# An antibody Fv against a heavy-metal-associated domain

A cysteine, the first of a Cys-x-x-Cys motif of the kind that commonly holds metal ions, lay in a loop at the heart of this site. The target was an HMA domain-containing protein from an Alphaproteobacteria bacterium, possibly just one domain of it, and the binder was an antibody Fv. Every structure and outcome here came from prediction, with no binding measured.

Target sequence: MSVGTAASALDKTLVTAATQENKTLSFAIENMTCALCPITVRKAMEQVSGVEEVKVDFEAKTATVIFDPKRATPEAIAAASTNAGYPAQVIGKN

Starting Fv: VH: QVQLLESGAELARPGASVKLSCKASGYTFTDYGIQWVRQRPGQGLEWIGAIDPKTGEARYSQKFKGKATLTADTSSSTASMQLSSLASEDSAVYYCARFLFPKDYWGQGTSVTVSS VL: DIQMTQSPSSLSASLGGKVTITCKANQDISNNLAWYQHKPGKGPRLLIYYANKLQSGISSRFSGSGSGRDYSFSISNLEPEDAATYYCLQWSHSPETFGGGTKLEIK

Residues are numbered sequentially along each chain, not by an antibody scheme. Binder residues are called heavy or light.

At the start, light CDR3 lay along target Thr33, Cys34 and Ala35. The heavy chain covered the following helix, from target Leu36 to Glu46, and reached across to target Phe58 and Glu59. Each mutant was compared with its parent, the best design up to that point.

## Light CDR3 and the heavy-chain rim

Light Ser92Gly/His93Tyr ranked about level with the parent. Light residue 92 hydrogen-bonded to target Thr33 through its backbone, which glycine could do as well as serine, and the tyrosine rested against Thr33 as the histidine had. The parent was kept.

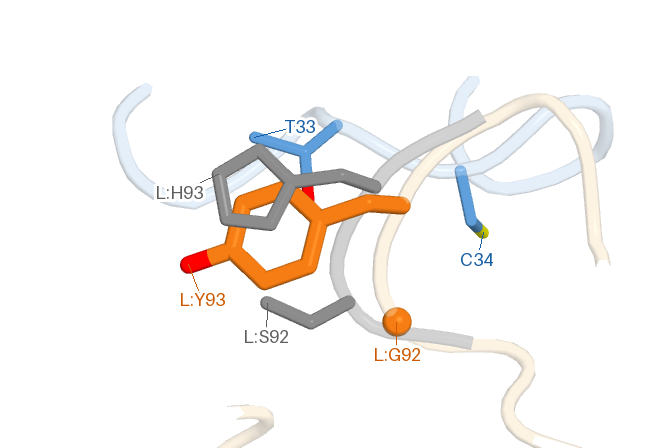
Light Ser92Gly/His93Tyr near target Thr33 and Cys34, with old side chains gray, new ones orange and target residues blue. In every panel, a dashed line is a polar contact in that particular model; the description keeps to bonds found in a majority of the models.

Heavy Pro53Lys/Arg59Lys brought a large predicted loss. In the parent, heavy Pro53 in CDR2 only grazed target Ile39, while heavy Arg59 lay against target Ala35 and Phe58 and formed a salt bridge with Glu59. The mutant could not be placed reliably on the target, so its contacts offered no explanation. Removing the proline may have loosened the loop.

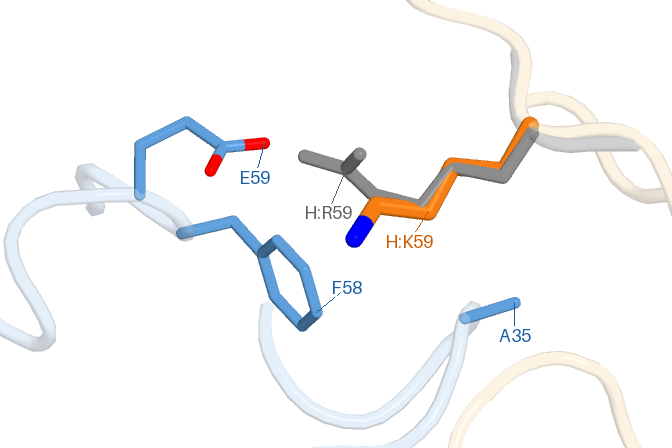
Heavy Arg59Lys, laid onto the parent's pose, with target Ala35, Phe58 and Glu59.

With heavy Asp31Glu/Arg59Lys, the ranking hardly moved and the parent stayed. Heavy Glu31 in CDR1 merely brushed target Ile39 and Lys43, whereas the aspartate had packed against Lys43. Heavy Lys59 still covered target Ala35 and Phe58 but lacked the salt bridge. Lysine thus seemed tolerable here, which cast suspicion on Pro53Lys in the previous mutant.

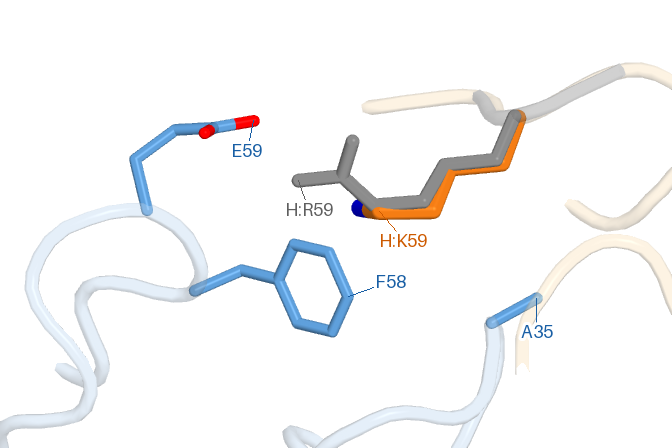
Heavy Arg59Lys beside target Ala35, Phe58 and Glu59.

Heavy Thr30Tyr/Ile51Leu also left the ranking essentially unchanged and was not adopted. The tyrosine gave up the backbone hydrogen bond from heavy Thr30 to target Arg42, suggesting that this bond was dispensable. Heavy Leu51, like the isoleucine, scarcely reached target Leu36 and Ile39.

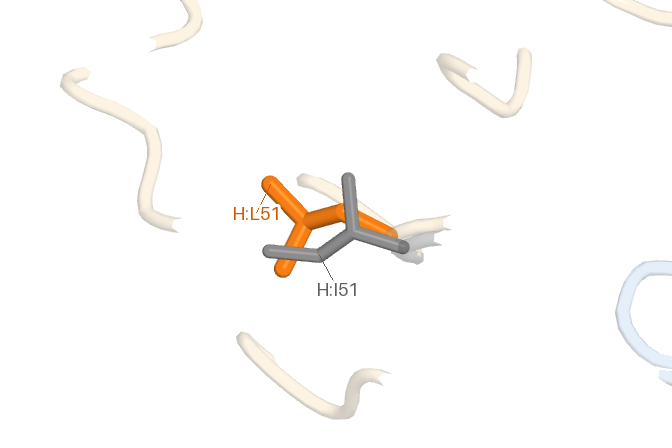
Heavy Ile51Leu, with no target residue near enough to be drawn.

## The light chain around target Thr33

Light Gln55Glu/His93Asn gave a predicted gain and became the parent. Light residue 55, in CDR2, had no steady contact with the target in either form. Light Asn93 only skimmed target Thr33 and Cys34, where histidine had packed against Thr33. These contacts did not explain the gain, and neither mutation could be credited alone.

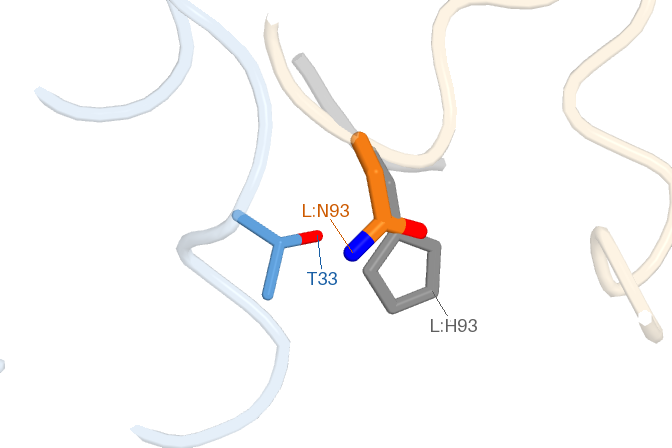
Light His93Asn next to target Thr33.

The modelled interface deteriorated sharply with heavy Thr55Gly/light Ser92Glu. Heavy Gly55 lost the threonine's faint contact with target Arg42. Light Glu92 kept the backbone bond to target Thr33, and light Asn93 even gained a hydrogen bond to that residue. So little was lost that the cause was unclear; a more flexible heavy CDR2 or an ill-placed negative charge were both possible.

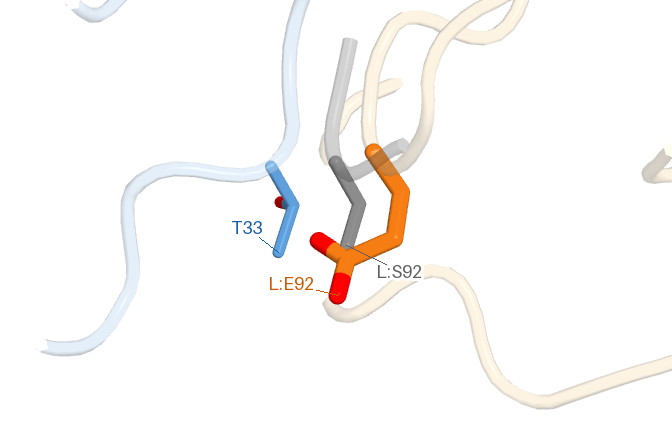
Light Ser92Glu next to target Thr33.

## The heavy chain along the target helix

Heavy Arg59Trp/Phe99Tyr ranked far worse. The tryptophan met target Ala35 and Pro38, giving up the arginine's contacts with Phe58 and Glu59. Heavy Tyr99 in CDR3 still lay against target Leu36. Elsewhere, light Glu96 lost its hydrogen bond to the backbone of target Ala35, and heavy Asp31 came away from target Lys43. A broad, rigid ring was probably a poor substitute for a flexible charged chain.

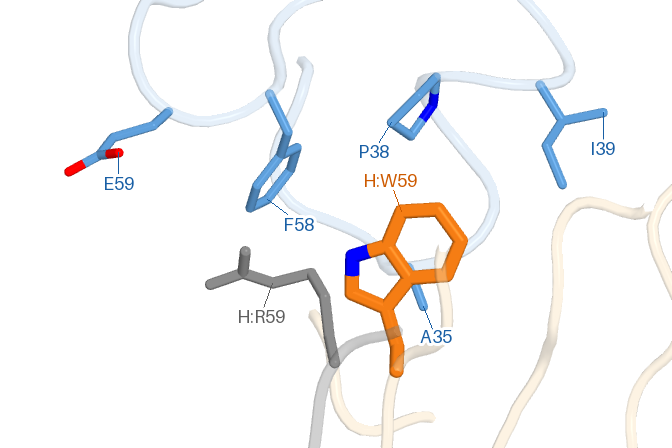
Heavy Arg59Trp with target Ala35, Pro38, Ile39, Phe58 and Glu59.

A predicted loss followed heavy Lys54Glu/light Asn93Tyr. Heavy Lys54 in CDR2 had formed a salt bridge with target Glu46 while lying close to the like-charged Arg42. Glutamate reversed the arrangement, pairing with Arg42 but facing the negative Glu46, so one repulsion was exchanged for another. Light Tyr93 packed against target Thr33 and may have shared responsibility.

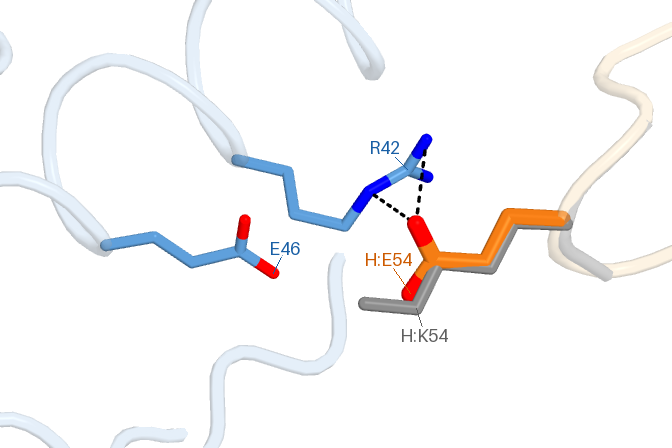
Heavy Lys54Glu with target Arg42 and Glu46.

Heavy Phe99Tyr/light Asn93Gln ranked worse than the parent. Heavy Tyr99 preserved the packing against target Leu36, and light Gln93 just grazed target Thr33, no longer reaching Cys34. The contacts said little, although a hydroxyl can be costly beside a nonpolar side chain if it finds no partner.

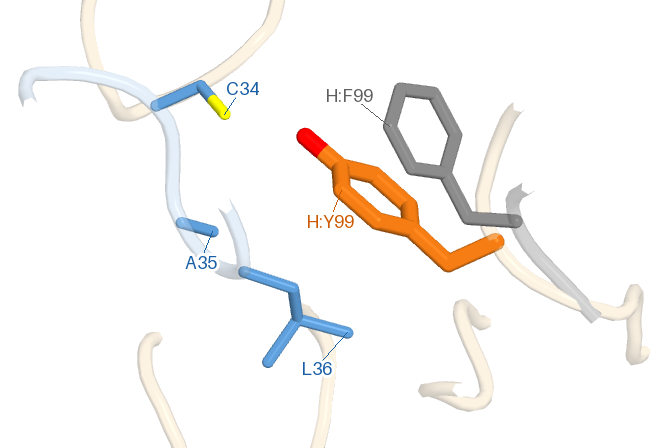
Heavy Phe99Tyr near target Cys34, Ala35 and Leu36.

For heavy Asp52Ala/Arg59Glu the predicted loss was large, and no dependable pose emerged. In the parent, heavy Asp52 in CDR2 packed against target Ile39 and formed a salt bridge with Arg42. Alanine could not supply that charge, and glutamate at heavy 59 would have faced target Glu59. Both charge pairs were probably undone at once.

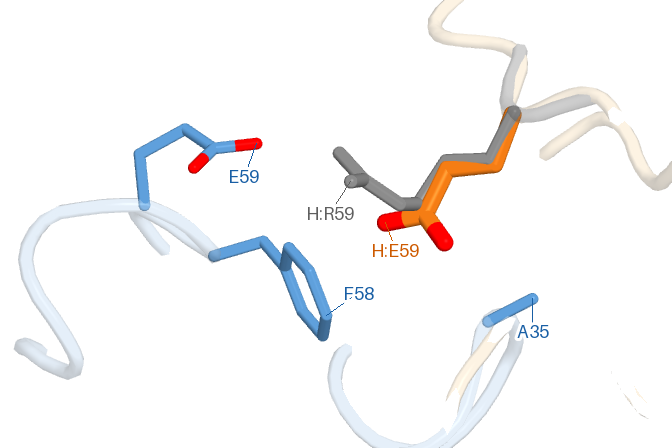
Heavy Arg59Glu, superimposed on the parent's pose, with target Ala35, Phe58 and Glu59.

The modelled interface deteriorated with heavy Phe99Tyr/light Asn93His. The histidine regained its original packing against target Thr33, and the tyrosine again met target Leu36. Every mutant carrying heavy Tyr99 had now lost ground, which pointed to the hydroxyl. Each had carried another mutation, however, and here the loss of light Asn93 was also a plausible cause.

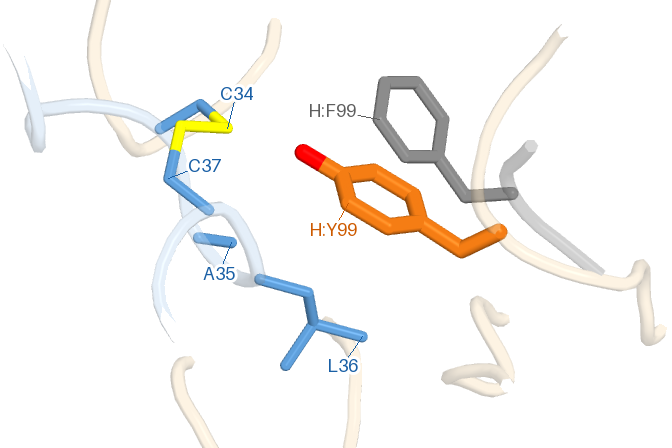
Heavy Phe99Tyr with target Cys34, Ala35, Leu36 and Cys37.

Heavy Gly33Met/Arg59Val produced a large predicted loss. The methionine in CDR1 pressed against target Leu36, Ile39 and Thr40, where glycine had made little contact, and the valine reached only target Ala35. The binder shifted: heavy Thr30 moved its backbone bond from target Arg42 to Lys43, heavy Asp31 bonded to target Gln47, and framework heavy Trp47 left target Ala35. The methionine may have acted as a wedge just as the hold on target Phe58 and Glu59 was removed.

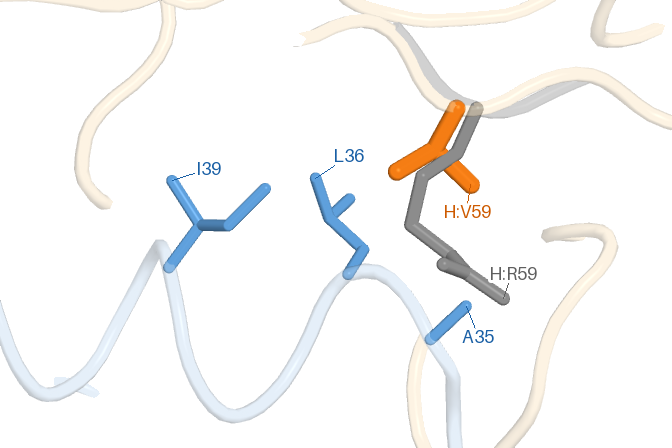
Heavy Arg59Val, with the old binder laid onto the new pose, near target Ala35, Leu36 and Ile39.

Heavy Tyr32Met/Asp52Glu ranked far below the parent. Methionine could not make the tyrosine's hydrogen bond to target Lys43. Heavy Glu52 kept the contacts with target Ile39 and Arg42, and heavy Arg59 gained a bond to the backbone of target Ala35. Yet heavy Thr30 and Lys54 lost their bond and packing, respectively, with target Arg42, and heavy Asp31 left Lys43. The longer acid may have preserved its salt bridge at its neighbors' expense.

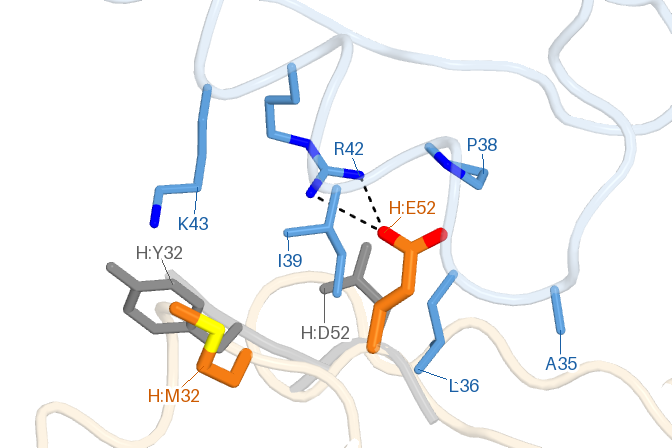
Heavy Tyr32Met/Asp52Glu with target Ala35, Leu36, Pro38, Ile39, Arg42 and Lys43.

## The flanks at target Glu46 and Asn31

Heavy Lys54Arg/light Asn32Tyr led to a predicted loss. The arginine reproduced the lysine's contacts with target Arg42 and Glu46. In light CDR1, where Asn32 had made no steady contact, the tyrosine hydrogen-bonded to the backbone of target Gly85. Heavy Asp31 lost its packing against target Lys43, but the contacts gave no clear reason for the outcome.

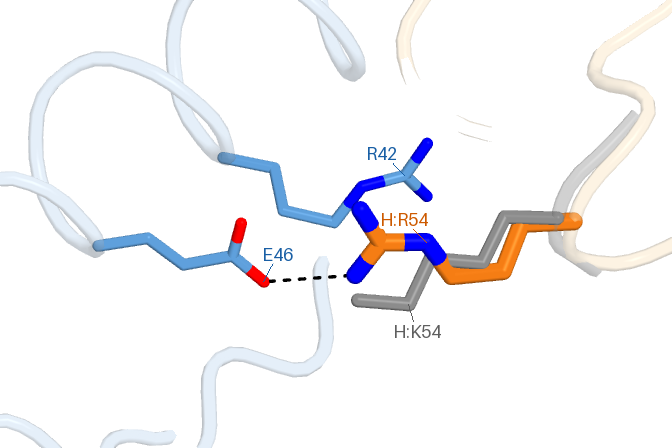
Heavy Lys54Arg with target Arg42 and Glu46.

The modelled interface improved with heavy Phe101His/light Asn32Arg, which became the parent. Light Arg32 reached across to hydrogen-bond with the backbone of target Asn31 and packed against Asn31 and Tyr86. Heavy residue 101 in CDR3 had no steady target contact before or after, though heavy Gln35 now met target Leu36. The arginine, suited both to bonding with a carbonyl and to lying against a ring, was the likelier contributor, but it was not tested alone.

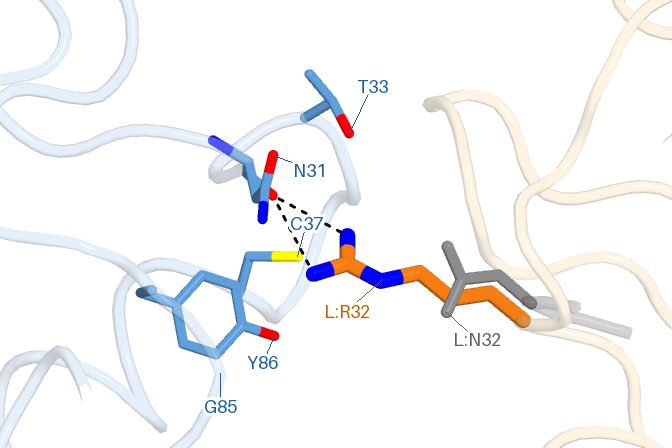
Light Asn32Arg with target Asn31, Thr33, Cys37, Gly85 and Tyr86.

Heavy Lys54Asp/light Arg32Asn ranked far worse. Restoring the asparagine erased the new contacts with target Asn31 and Tyr86. Heavy Asp54 paired with target Arg42 but gave up the salt bridge to Glu46. Both acids tried at heavy 54 had accompanied losses, perhaps because heavy Asp52 already served Arg42.

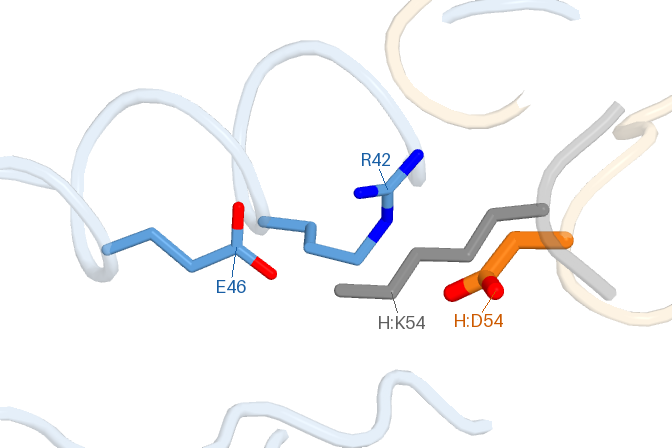
Heavy Lys54Asp with target Arg42 and Glu46.

## Over target Leu36 and Ala35

Heavy Phe99Trp/Pro102Thr yielded a predicted gain and was carried forward. In this parent the phenylalanine had only brushed target Leu36, and the larger tryptophan packed against it. Heavy residue 102 made no steady contact, but heavy Leu100 settled onto target Leu36 and Ile39, possibly because removing the proline let CDR3 adjust. Heavy Asp31 gained a backbone bond to target Lys43, while heavy Tyr32 lost its bond there and heavy Gln35 left target Leu36. Fuller nonpolar cover of the helix was a plausible reason for the gain.

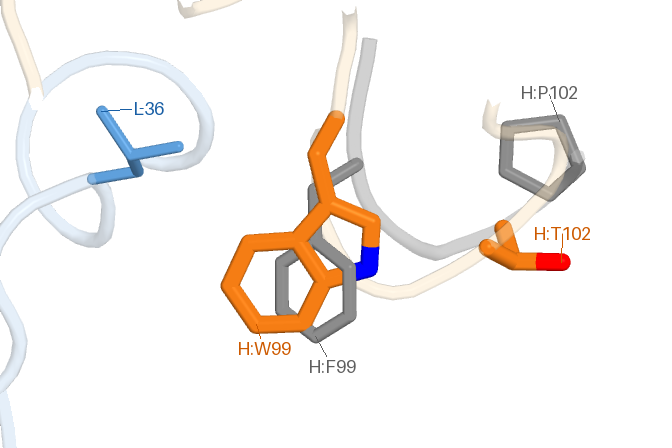
Heavy Phe99Trp/Pro102Thr with target Leu36.

With heavy Arg59Leu/light Arg32Lys, the modelled interface deteriorated greatly. Leucine kept the packing against target Ala35 and Phe58 but offered Glu59 no charge. Light Lys32 barely reached target Asn31, losing the arginine's hydrogen bond and its contact with Tyr86. Heavy His101 met target Cys37, but heavy Trp99 and Leu100 came off target Leu36, and heavy Asp31 lost its bond to Lys43. Changes at the edges had apparently unsettled the center.

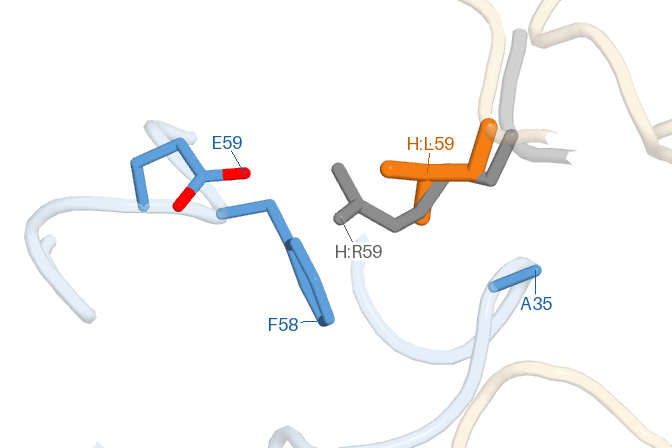
Heavy Arg59Leu with target Ala35, Phe58 and Glu59.

## The whole interface

The best design carried heavy Phe99Trp/Phe101His/Pro102Thr and light Asn32Arg/Gln55Glu/His93Asn. It ranked far better than the starting Fv, and its interface was predicted with confidence.

Final Fv: VH: QVQLLESGAELARPGASVKLSCKASGYTFTDYGIQWVRQRPGQGLEWIGAIDPKTGEARYSQKFKGKATLTADTSSSTASMQLSSLASEDSAVYYCARWLHTKDYWGQGTSVTVSS VL: DIQMTQSPSSLSASLGGKVTITCKANQDISNRLAWYQHKPGKGPRLLIYYANKLESGISSRFSGSGSGRDYSFSISNLEPEDAATYYCLQWSNSPETFGGGTKLEIK

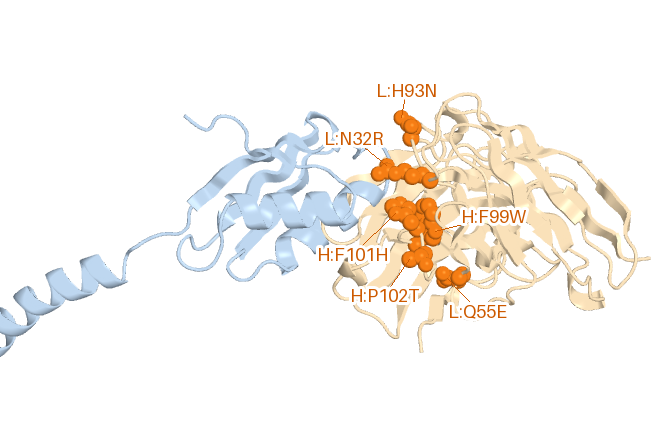
The final complex, with the target pale blue, the binder pale orange and side chains that differ from the start shown as orange spheres.

Because mutations always came in pairs, the preferences at single positions remained inferences. The predictions favored nonpolar cover for target Leu36 and Ile39, supplied by heavy Trp99 and Leu100, with a small glycine left at heavy 33. The target's Thr33–Ala35 loop was held largely through backbone hydrogen bonds involving light Ser92, Ser94 and Glu96, while light Trp91 and heavy Trp47 packed against target Cys34 and Ala35.

Around this center, the predictions favored a short acid at heavy 52 for target Arg42, lysine at heavy 54 for target Glu46, and arginine at light 32 for target Asn31 and Tyr86. Heavy 59 appeared to need a long, positive side chain across target Ala35 and Phe58 toward Glu59, with arginine retained and lysine tolerated in one pairing.

They argued against nonpolar or acidic residues at heavy 59, acids at heavy 54, tyrosine at heavy 99, bulk at heavy 33 and replacement of heavy Asp52 or Pro53. A new contact was not enough to justify a mutation, since several mutants gained one and still ranked worse.